# Changing a nanobody against aspartate carbamoyltransferase

The target is the catalytic chain of aspartate carbamoyltransferase from Burkholderiaceae, or possibly one domain of it.

Target sequence: MASNMKLFRATQQTLLREAMSQLEMTREEFAARLSVSRRTLDKWLLPSESSDFRALPEMGRAYIQEILTWHSVDSSASNR

Starting nanobody: QVQLVESGGGLVQAGDSLRLACAASGIDLSEYDAGWFRQAPGKEREYIARITFILGRTYYADSVKGRYTISRDNAKNTAYLQMNSLKPEDTANYYCAAALSPGKGYKVEGWEYWGQGTQVTVSS

Structure prediction before any mutation:
Amino acid sequence: MASNMKLFRATQQTLLREAMSQLEMTREEFAARLSVSRRTLDKWLLPSESSDFRALPEMGRAYIQEILTWHSVDSSASNR
Amino acid sequence: QVQLVESGGGLVQAGDSLRLACAASGIDLSEYDAGWFRQAPGKEREYIARITFILGRTYYADSVKGRYTISRDNAKNTAYLQMNSLKPEDTANYYCAAALSPGKGYKVEGWEYWGQGTQVTVSS
């Protein structure tokens, strides 16, 4: 697992963007995958300085890291 | 003002290799996914490859898998496409693209910035 430390120390915005990129999902698709509203996902993606910023719960952060770990294993067999 | 500028195209013979470069200015490319597309005359722009911004995972269209390699050099703010075993069918104008979050990265709609293209012509 290359760059495991990068995922652990990444900002929430970085994790969310990498996950959407690897999974090839729009914000609407990814929000549905996470069982949250599009509005909640948008607030997680805001800069931490924004008044509308919403912190990603720690359980949610861990889930996204697991998605990236698990998807990486699967995608090596069907990479497009 | 954001610019992506492709270079390295040219006329080559079948079986040759070429390396394309995409130099970015006005953005920090290390914060962006990078991708390559190509367009032959009379055809739609075709997805070739993409690289994710933090983990650097690479993805390729089936038509080039095994022959092309996408990479980047963040110190030079530049993305690359190494093209090996070139065929006449690879003749096209090659475009680089960048996006913060391209969604379906194999589709043109997700990409925010585009270069002007560099021509690759492969003779038999």
């Amino acid at each position: 697992m290359a760059s495991n430390m990068k995922l652990f120390r990444a900002t929430q915005q970085t994790l969310l963007r990498e996950a959407m990129s690897q999974l090839e999902m729009t914000r609407e698709e990814f929000a549905a995958r996470l069982s949250v509203s599009r509005r909640t996902l948008d607030k997680w993606l805001l800069p931490s300085e924004s008044s509308d910023f919403r912190a990603l719960p720690e359980m949610g952060r861990a889930y996204i890291q697991e998605i990236l770990t698990w998807h990486s294993v699967d995608s090596s067999a069907s990479n497009r | 003002q954001v610019q992506l500028v492709e270079s390295g195209g040219g006329l080559v013979q079948a079986g040759d290799s070429l390396r394309l470069a995409c130099a970015a200015s006005g953005i920090d490319l290390s914060e962006y996914d990078a991708g390559w597309f190509r367009q032959a005359p009379g055809k739609e722009r075709e997805y070739i490859a993409r690289i994710t911004f933090i983990l650097g995972r690479t993805y390729y269209a089936d038509s080039v898998k095994g022959r092309y390699t996408i990479s980047r050099d963040n110190a030079k703010n530049t993305a690359y496409l190494q093209m090996n075993s070139l065929k006449p069918e690879d003749t096209a104008n090659y475009y680089c693209a960048a996006a913060l979050s391209p969604g379906k990265g194999y589709k043109v709609e997700g990409w925010e910035y585009w270069g002007q293209g560099t021509q690759v012509t492969v003779s038999s």

The site is mostly helical, centered on target Thr14 to Gln22 and the loop that follows. Numbering is sequential along each chain, with no antibody scheme.

All structures and outcomes here are computational predictions, and none is confirmed by measurement. Each design changes the template, meaning the best nanobody so far, and is compared with it.

## Histidine in place of Arg57

Q: What is the net effect of histidine in place of Arg57?

A: No net effect on binding is predicted. This CDR2 position keeps its contacts with target Gln22 and Ser72, apart from the hydrogen bond to Ser72. Bonds to the backbones of target Leu68 and Asn79 also go, so these seem dispensable. The template stays.

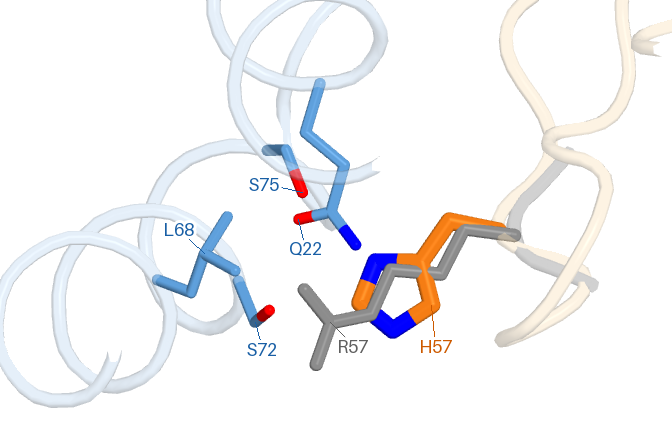
Histidine in place of Arg57 near target Gln22 and Ser72, with the old side chain gray, the new one orange and target residues blue. Each close-up shows one of several predicted models, with close polar atoms joined by dashes; the text follows the consensus of the predictions, so the two can differ.

## Lysine in place of Arg57

Q: Keep, cut or indifferent on lysine in place of Arg57?

A: Keep; predicted binding improves. Lysine gives up arginine's hydrogen bonds and simply rests against target Gln22, while binder Tyr59 gains a bond to that residue's backbone. The slimmer side chain may let its neighbor settle. This becomes the template.

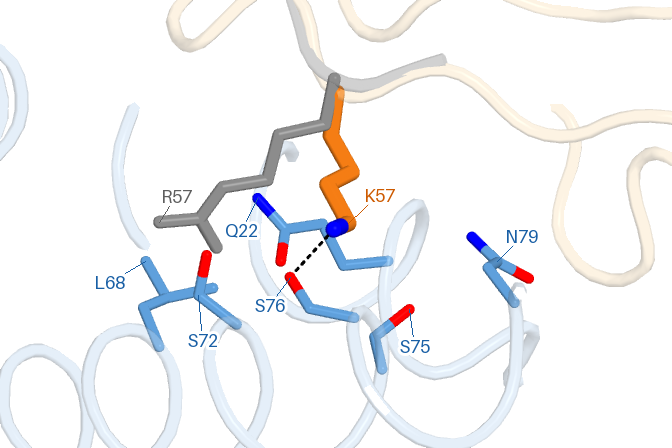
Lysine in place of Arg57, with target Gln22, Leu68 and Ser72.

## Proline in place of Arg50, valine in place of Ile54

Q: What do proline at 50 and valine at 54 do to binding?

A: They severely impair it in the prediction, leaving no reliable pose. In CDR2, Arg50 hydrogen-bonds to target Ser21 and forms a salt bridge with Glu24, while Ile54 lies against Thr14 and Glu18. Proline cannot replace arginine's bonds and valine is shorter, but neither change is tested alone. Both are dropped.

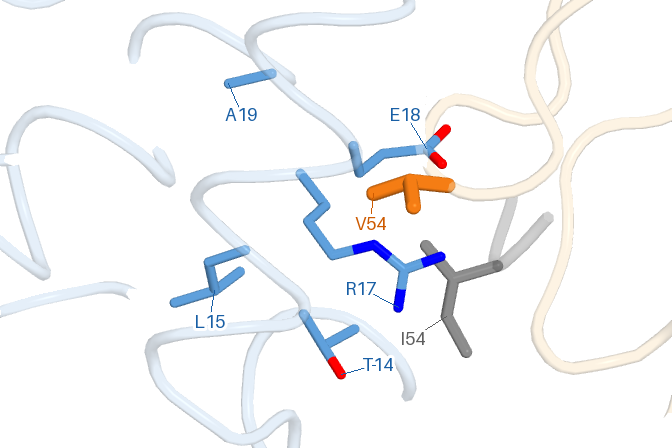
Valine in place of Ile54, laid onto the template's pose, near target Thr14 and Glu18.

## Phenylalanine in place of Leu55 and Pro102

Q: Any binding penalty from phenylalanine at both 55 and 102?

A: Yes, a large predicted penalty. In CDR2, Phe55 keeps leucine's contacts with target Leu7 and Glu18 and trades Ser3 for Lys6. In CDR3, Phe102 meets target Arg17 and Met20, where proline only grazes Ser21. These contacts do not explain the loss, and the pair is discarded.

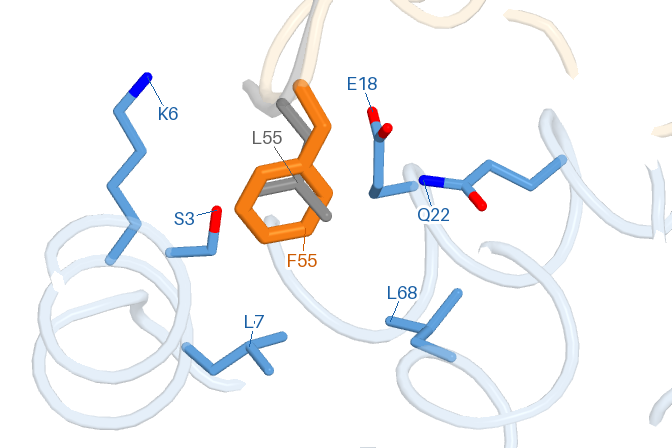
Phenylalanine in place of Leu55, with target Lys6, Leu7 and Glu18.

## Tryptophan in place of Phe53, arginine in place of Lys57

Q: Do tryptophan at 53 and arginine at 57 compromise binding?

A: Yes, heavily, by prediction, and no trustworthy pose emerges. Phe53 in CDR2 sits against target Thr14, Arg17 and Glu18, where a larger ring may not fit. Arginine also undoes the earlier change beside target Gln22, so this design cannot apportion the loss. The template stands.

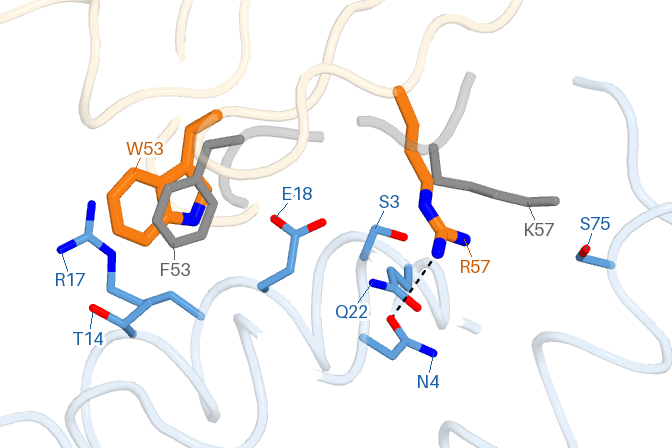
Tryptophan in place of Phe53 and arginine in place of Lys57, with target Thr14, Arg17, Glu18 and Gln22.

## Tyrosine in place of Thr52

Q: What is the net effect of tyrosine in place of Thr52?

A: A large net loss in predicted binding. The CDR2 threonine hydrogen-bonds to target Glu18. With tyrosine the nanobody docks differently, and the ring only brushes target Ser21, Glu24, Asn79 and Arg80. It is probably too bulky for the original pose, and is dropped.

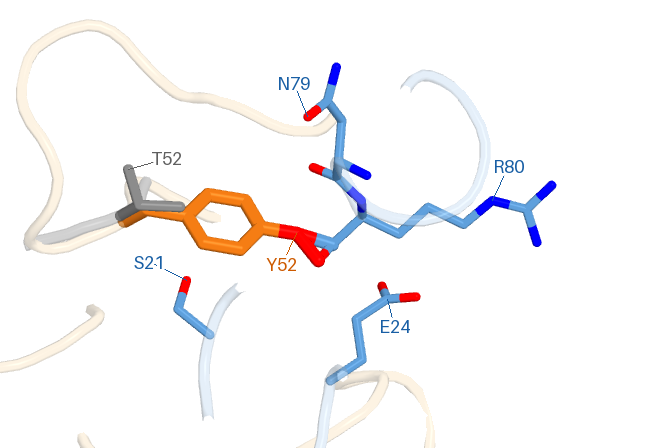
Tyrosine in place of Thr52, with the old binder laid onto the new pose, near target Ser21, Glu24, Asn79 and Arg80.

## Asparagine in place of Thr52

Q: What is the call on asparagine in place of Thr52?

A: Cut; predicted binding worsens sharply, with no dependable pose. Asparagine can donate hydrogen bonds, but its different shape may not reproduce threonine's bond to target Glu18.

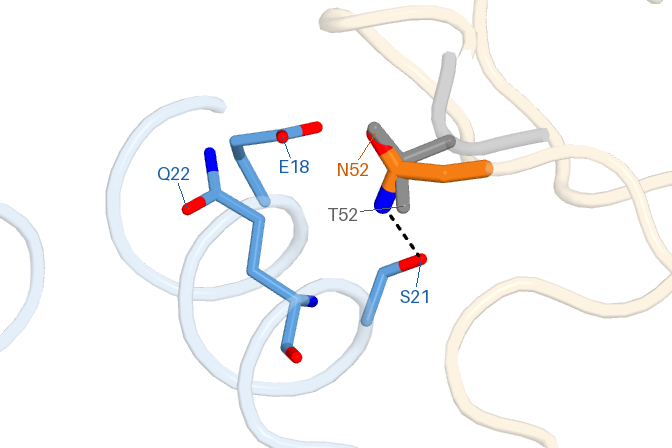
Asparagine in place of Thr52, with target Glu18, Ser21 and Gln22.

## Leucine in place of Pro102

Q: What does leucine in place of Pro102 do to binding?

A: It is predicted to impair binding. A faint touch on target Ser21 becomes a backbone-to-backbone hydrogen bond, so the contacts do not account for the decline. Proline's rigidity may help shape CDR3, and it stays.

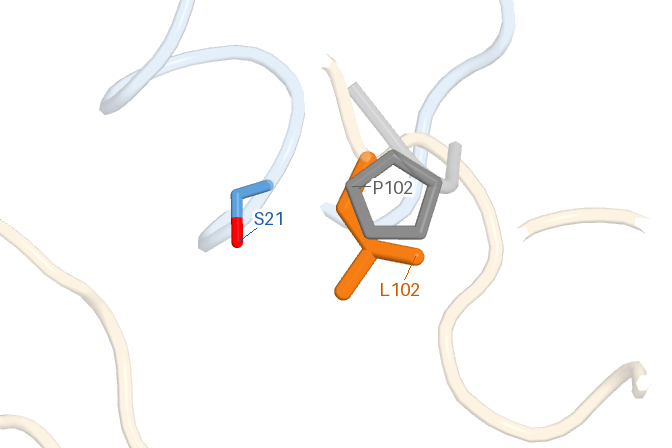
Leucine in place of Pro102, beside target Ser21.

## Isoleucine in place of Ser101

Q: Any penalty from isoleucine in place of Ser101?

A: None is predicted, and no bonus either. The CDR3 serine scarcely reaches target Met20, whereas isoleucine nestles against Arg17, Met20 and Leu45. There is apparently room here, but added nonpolar contact is not enough. The template keeps serine.

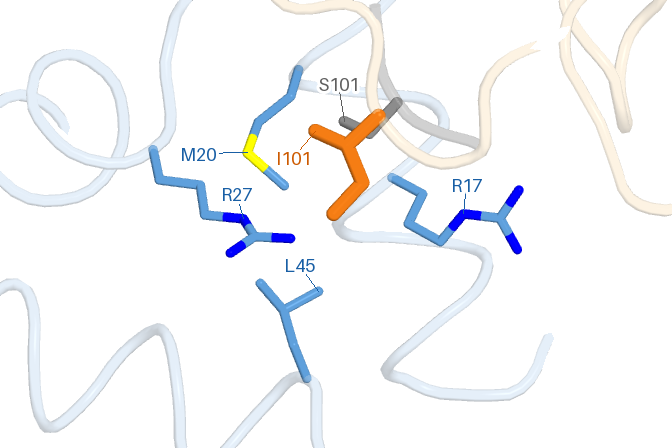
Isoleucine in place of Ser101, with target Arg17, Met20 and Leu45.

## Asparagine in place of Lys104

Q: Does asparagine in place of Lys104 compromise binding?

A: Yes, badly in the prediction, which yields no reliable pose. The CDR3 lysine bonds to the backbone of target Glu24 and forms a salt bridge with Glu29. Short, neutral asparagine probably lacks the reach and charge for that job. Lysine stays.

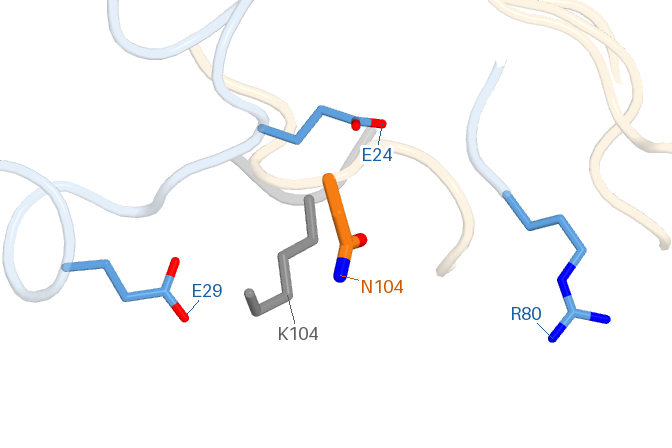
Asparagine in place of Lys104, with target Glu24 and Glu29.

## Tryptophan in place of Phe53

Q: What is the net effect of tryptophan alone in place of Phe53?

A: A large predicted loss, again without a credible pose. Tryptophan is thus damaging even with Lys57 present, which suggests limited space against target Thr14, Arg17 and Glu18. It is rejected.

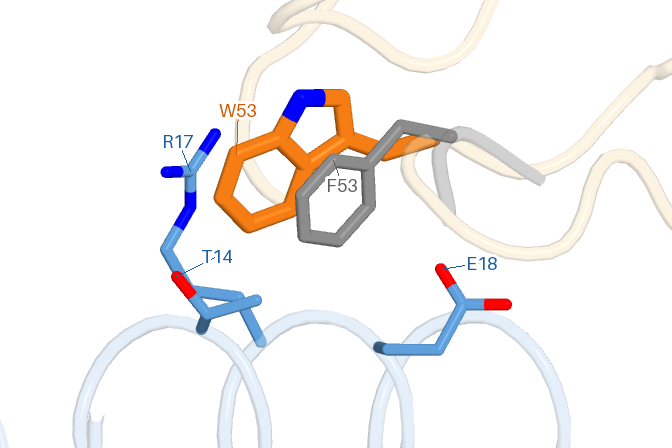
Tryptophan in place of Phe53, with target Thr14, Arg17 and Glu18.

## Arginine in place of Thr52

Q: Keep, cut or indifferent on arginine in place of Thr52?

A: Cut; predicted binding falls steeply and the pose is uncertain. A positive charge might seem to suit target Glu18, threonine's hydrogen-bond partner. Yet arginine, like tyrosine and asparagine, is larger than threonine, suggesting that fit matters more here.

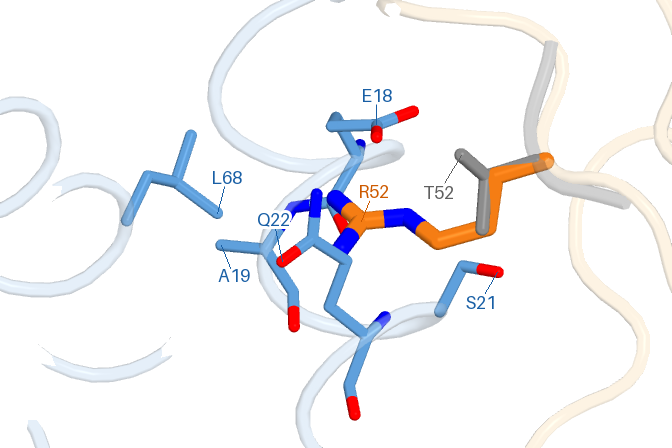
Arginine in place of Thr52, laid onto the template's pose, near target Glu18, Ser21 and Gln22.

## Tyrosine in place of Phe53, histidine in place of Lys104

Q: What do tyrosine at 53 and histidine at 104 do to binding?

A: They greatly impair predicted binding. Tyr53 gains a hydrogen bond to target Thr14 but loses contact with Glu18. His104 reaches target Glu29 by a hydrogen bond, without lysine's salt bridge or its bond to Glu24. Binder Tyr59 also loses its bond to target Gln22. Either change could be responsible, and neither is kept.

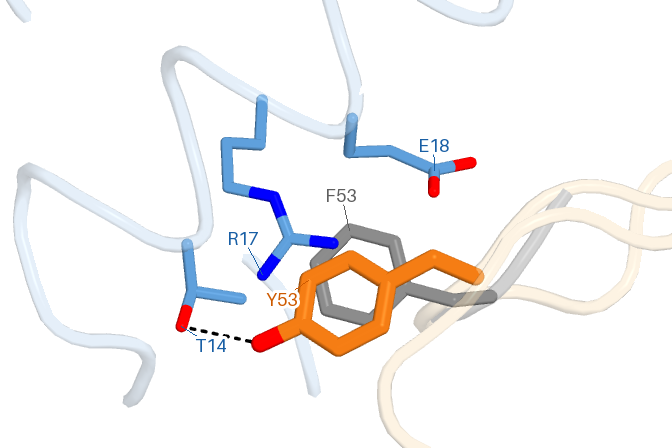
Tyrosine in place of Phe53, with target Thr14, Arg17 and Glu18.

## Leucine in place of Ile54

Q: Any penalty from leucine in place of Ile54?

A: None; the prediction is a bonus. Leucine retains the contacts with target Thr14 and Glu18, and adds packing and a backbone hydrogen bond with Lys6. Binder Lys57 gains a bond to target His71. Branching farther from the backbone may suit this spot better. This becomes the template.

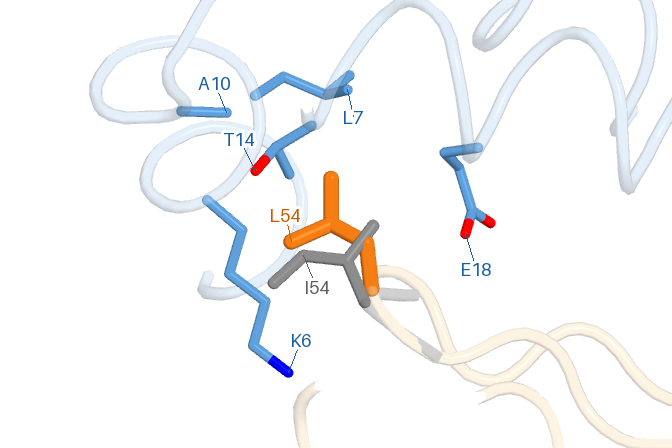
Leucine in place of Ile54, with target Lys6, Thr14 and Glu18.

## Glutamate in place of Leu54

Q: Does glutamate in place of Leu54 compromise binding?

A: Yes, predicted binding is far weaker. Glutamate still touches target Thr14 and Glu18 but loses Lys6, despite their opposite charges. Bonds from binder Leu55 to target Glu18 and from binder Lys57 to target His71 also vanish. An acid beside Glu18 is probably repelled, and leucine stays.

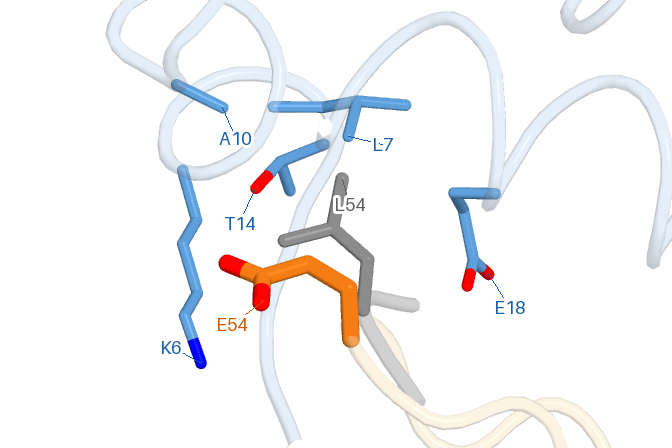
Glutamate in place of Leu54, with target Lys6, Thr14 and Glu18.

## Threonine in place of Leu100

Q: What is the net effect of threonine in place of Leu100?

A: No net effect is predicted. This CDR3 position keeps its backbone hydrogen bond to target Arg17 but stops packing against it, while binder Glu31 gains a salt bridge to that arginine. The two may offset each other. The template is unchanged.

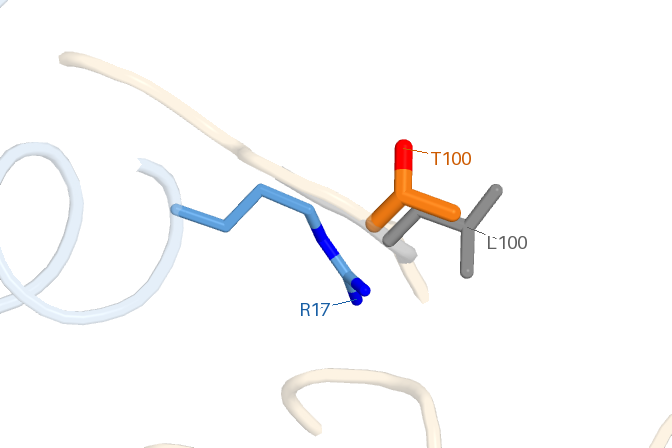
Threonine in place of Leu100, beside target Arg17.

## Leucine in place of Phe53, glutamate in place of Ser101

Q: What is the call on leucine at 53 with glutamate at 101?

A: Keep; predicted binding improves. Leu53 gives up target Thr14, stays against Arg17 and Glu18, and adds a backbone bond to Glu18. Glu101 goes beyond serine's light touch on target Met20, packing there and forming salt bridges with Arg17 and Arg27. Binder Leu54 gains target Ala10 but loses its bond to Lys6, and binder Asp33 no longer sits close to the like-charged target Glu18. Charge pairing and a smaller side chain at 53 may both help, but neither is isolated. Both are carried forward.

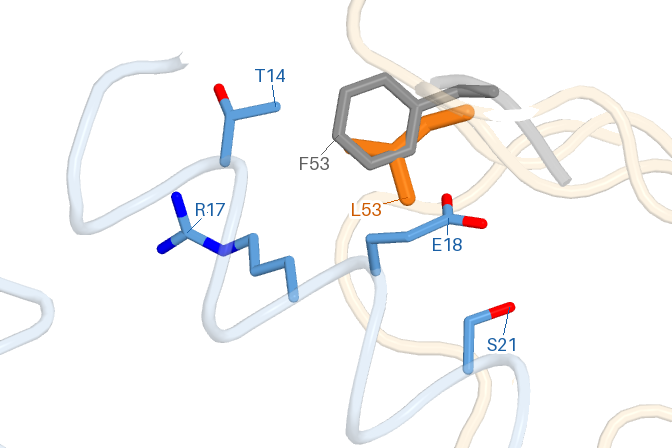
Leucine in place of Phe53, with target Thr14, Arg17, Glu18 and Ser21.

## The resulting nanobody

The best design carries Leu53, Leu54, Lys57 and Glu101. It is predicted to bind far better than the start, with a confidently modelled interface.

Final sequence: QVQLVESGGGLVQAGDSLRLACAASGIDLSEYDAGWFRQAPGKEREYIARITLLLGKTYYADSVKGRYTISRDNAKNTAYLQMNSLKPEDTANYYCAAALEPGKGYKVEGWEYWGQGTQVTVSS

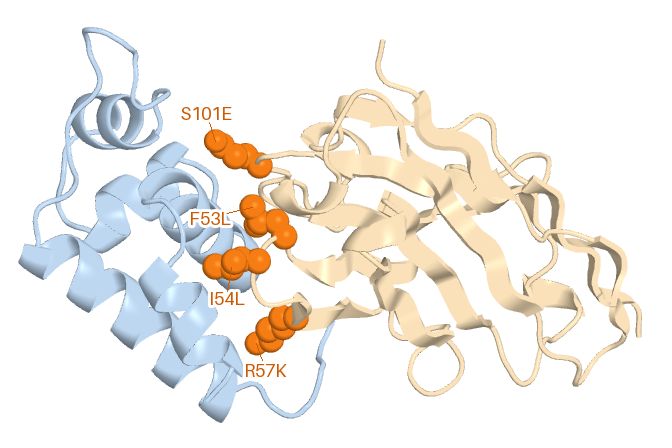
The final complex, with the target pale blue, the binder pale orange and side chains that differ from the start as orange spheres.

## What the target wants

The predictions favor a CDR2 fitted closely around target Glu18. Small Thr52 hydrogen-bonds to it, and leucines at 53 to 55 add backbone bonds while covering nearby helical surface. Binder Lys57 and Tyr59 meet target Gln22.

Complementary charges surround this core: binder Arg50 pairs with target Glu24, binder Lys104 with target Glu29, and binder Glu101 with target Arg17 and Arg27. Binder Asp33 and Arg50 also hydrogen-bond to target Ser21.

The predictions disfavor larger residues at binder position 52, tryptophan at 53, an acid at 54, and replacing Pro102 or Lys104. Extra contacts alone do not reliably improve predicted binding; shape and charge appear to matter more.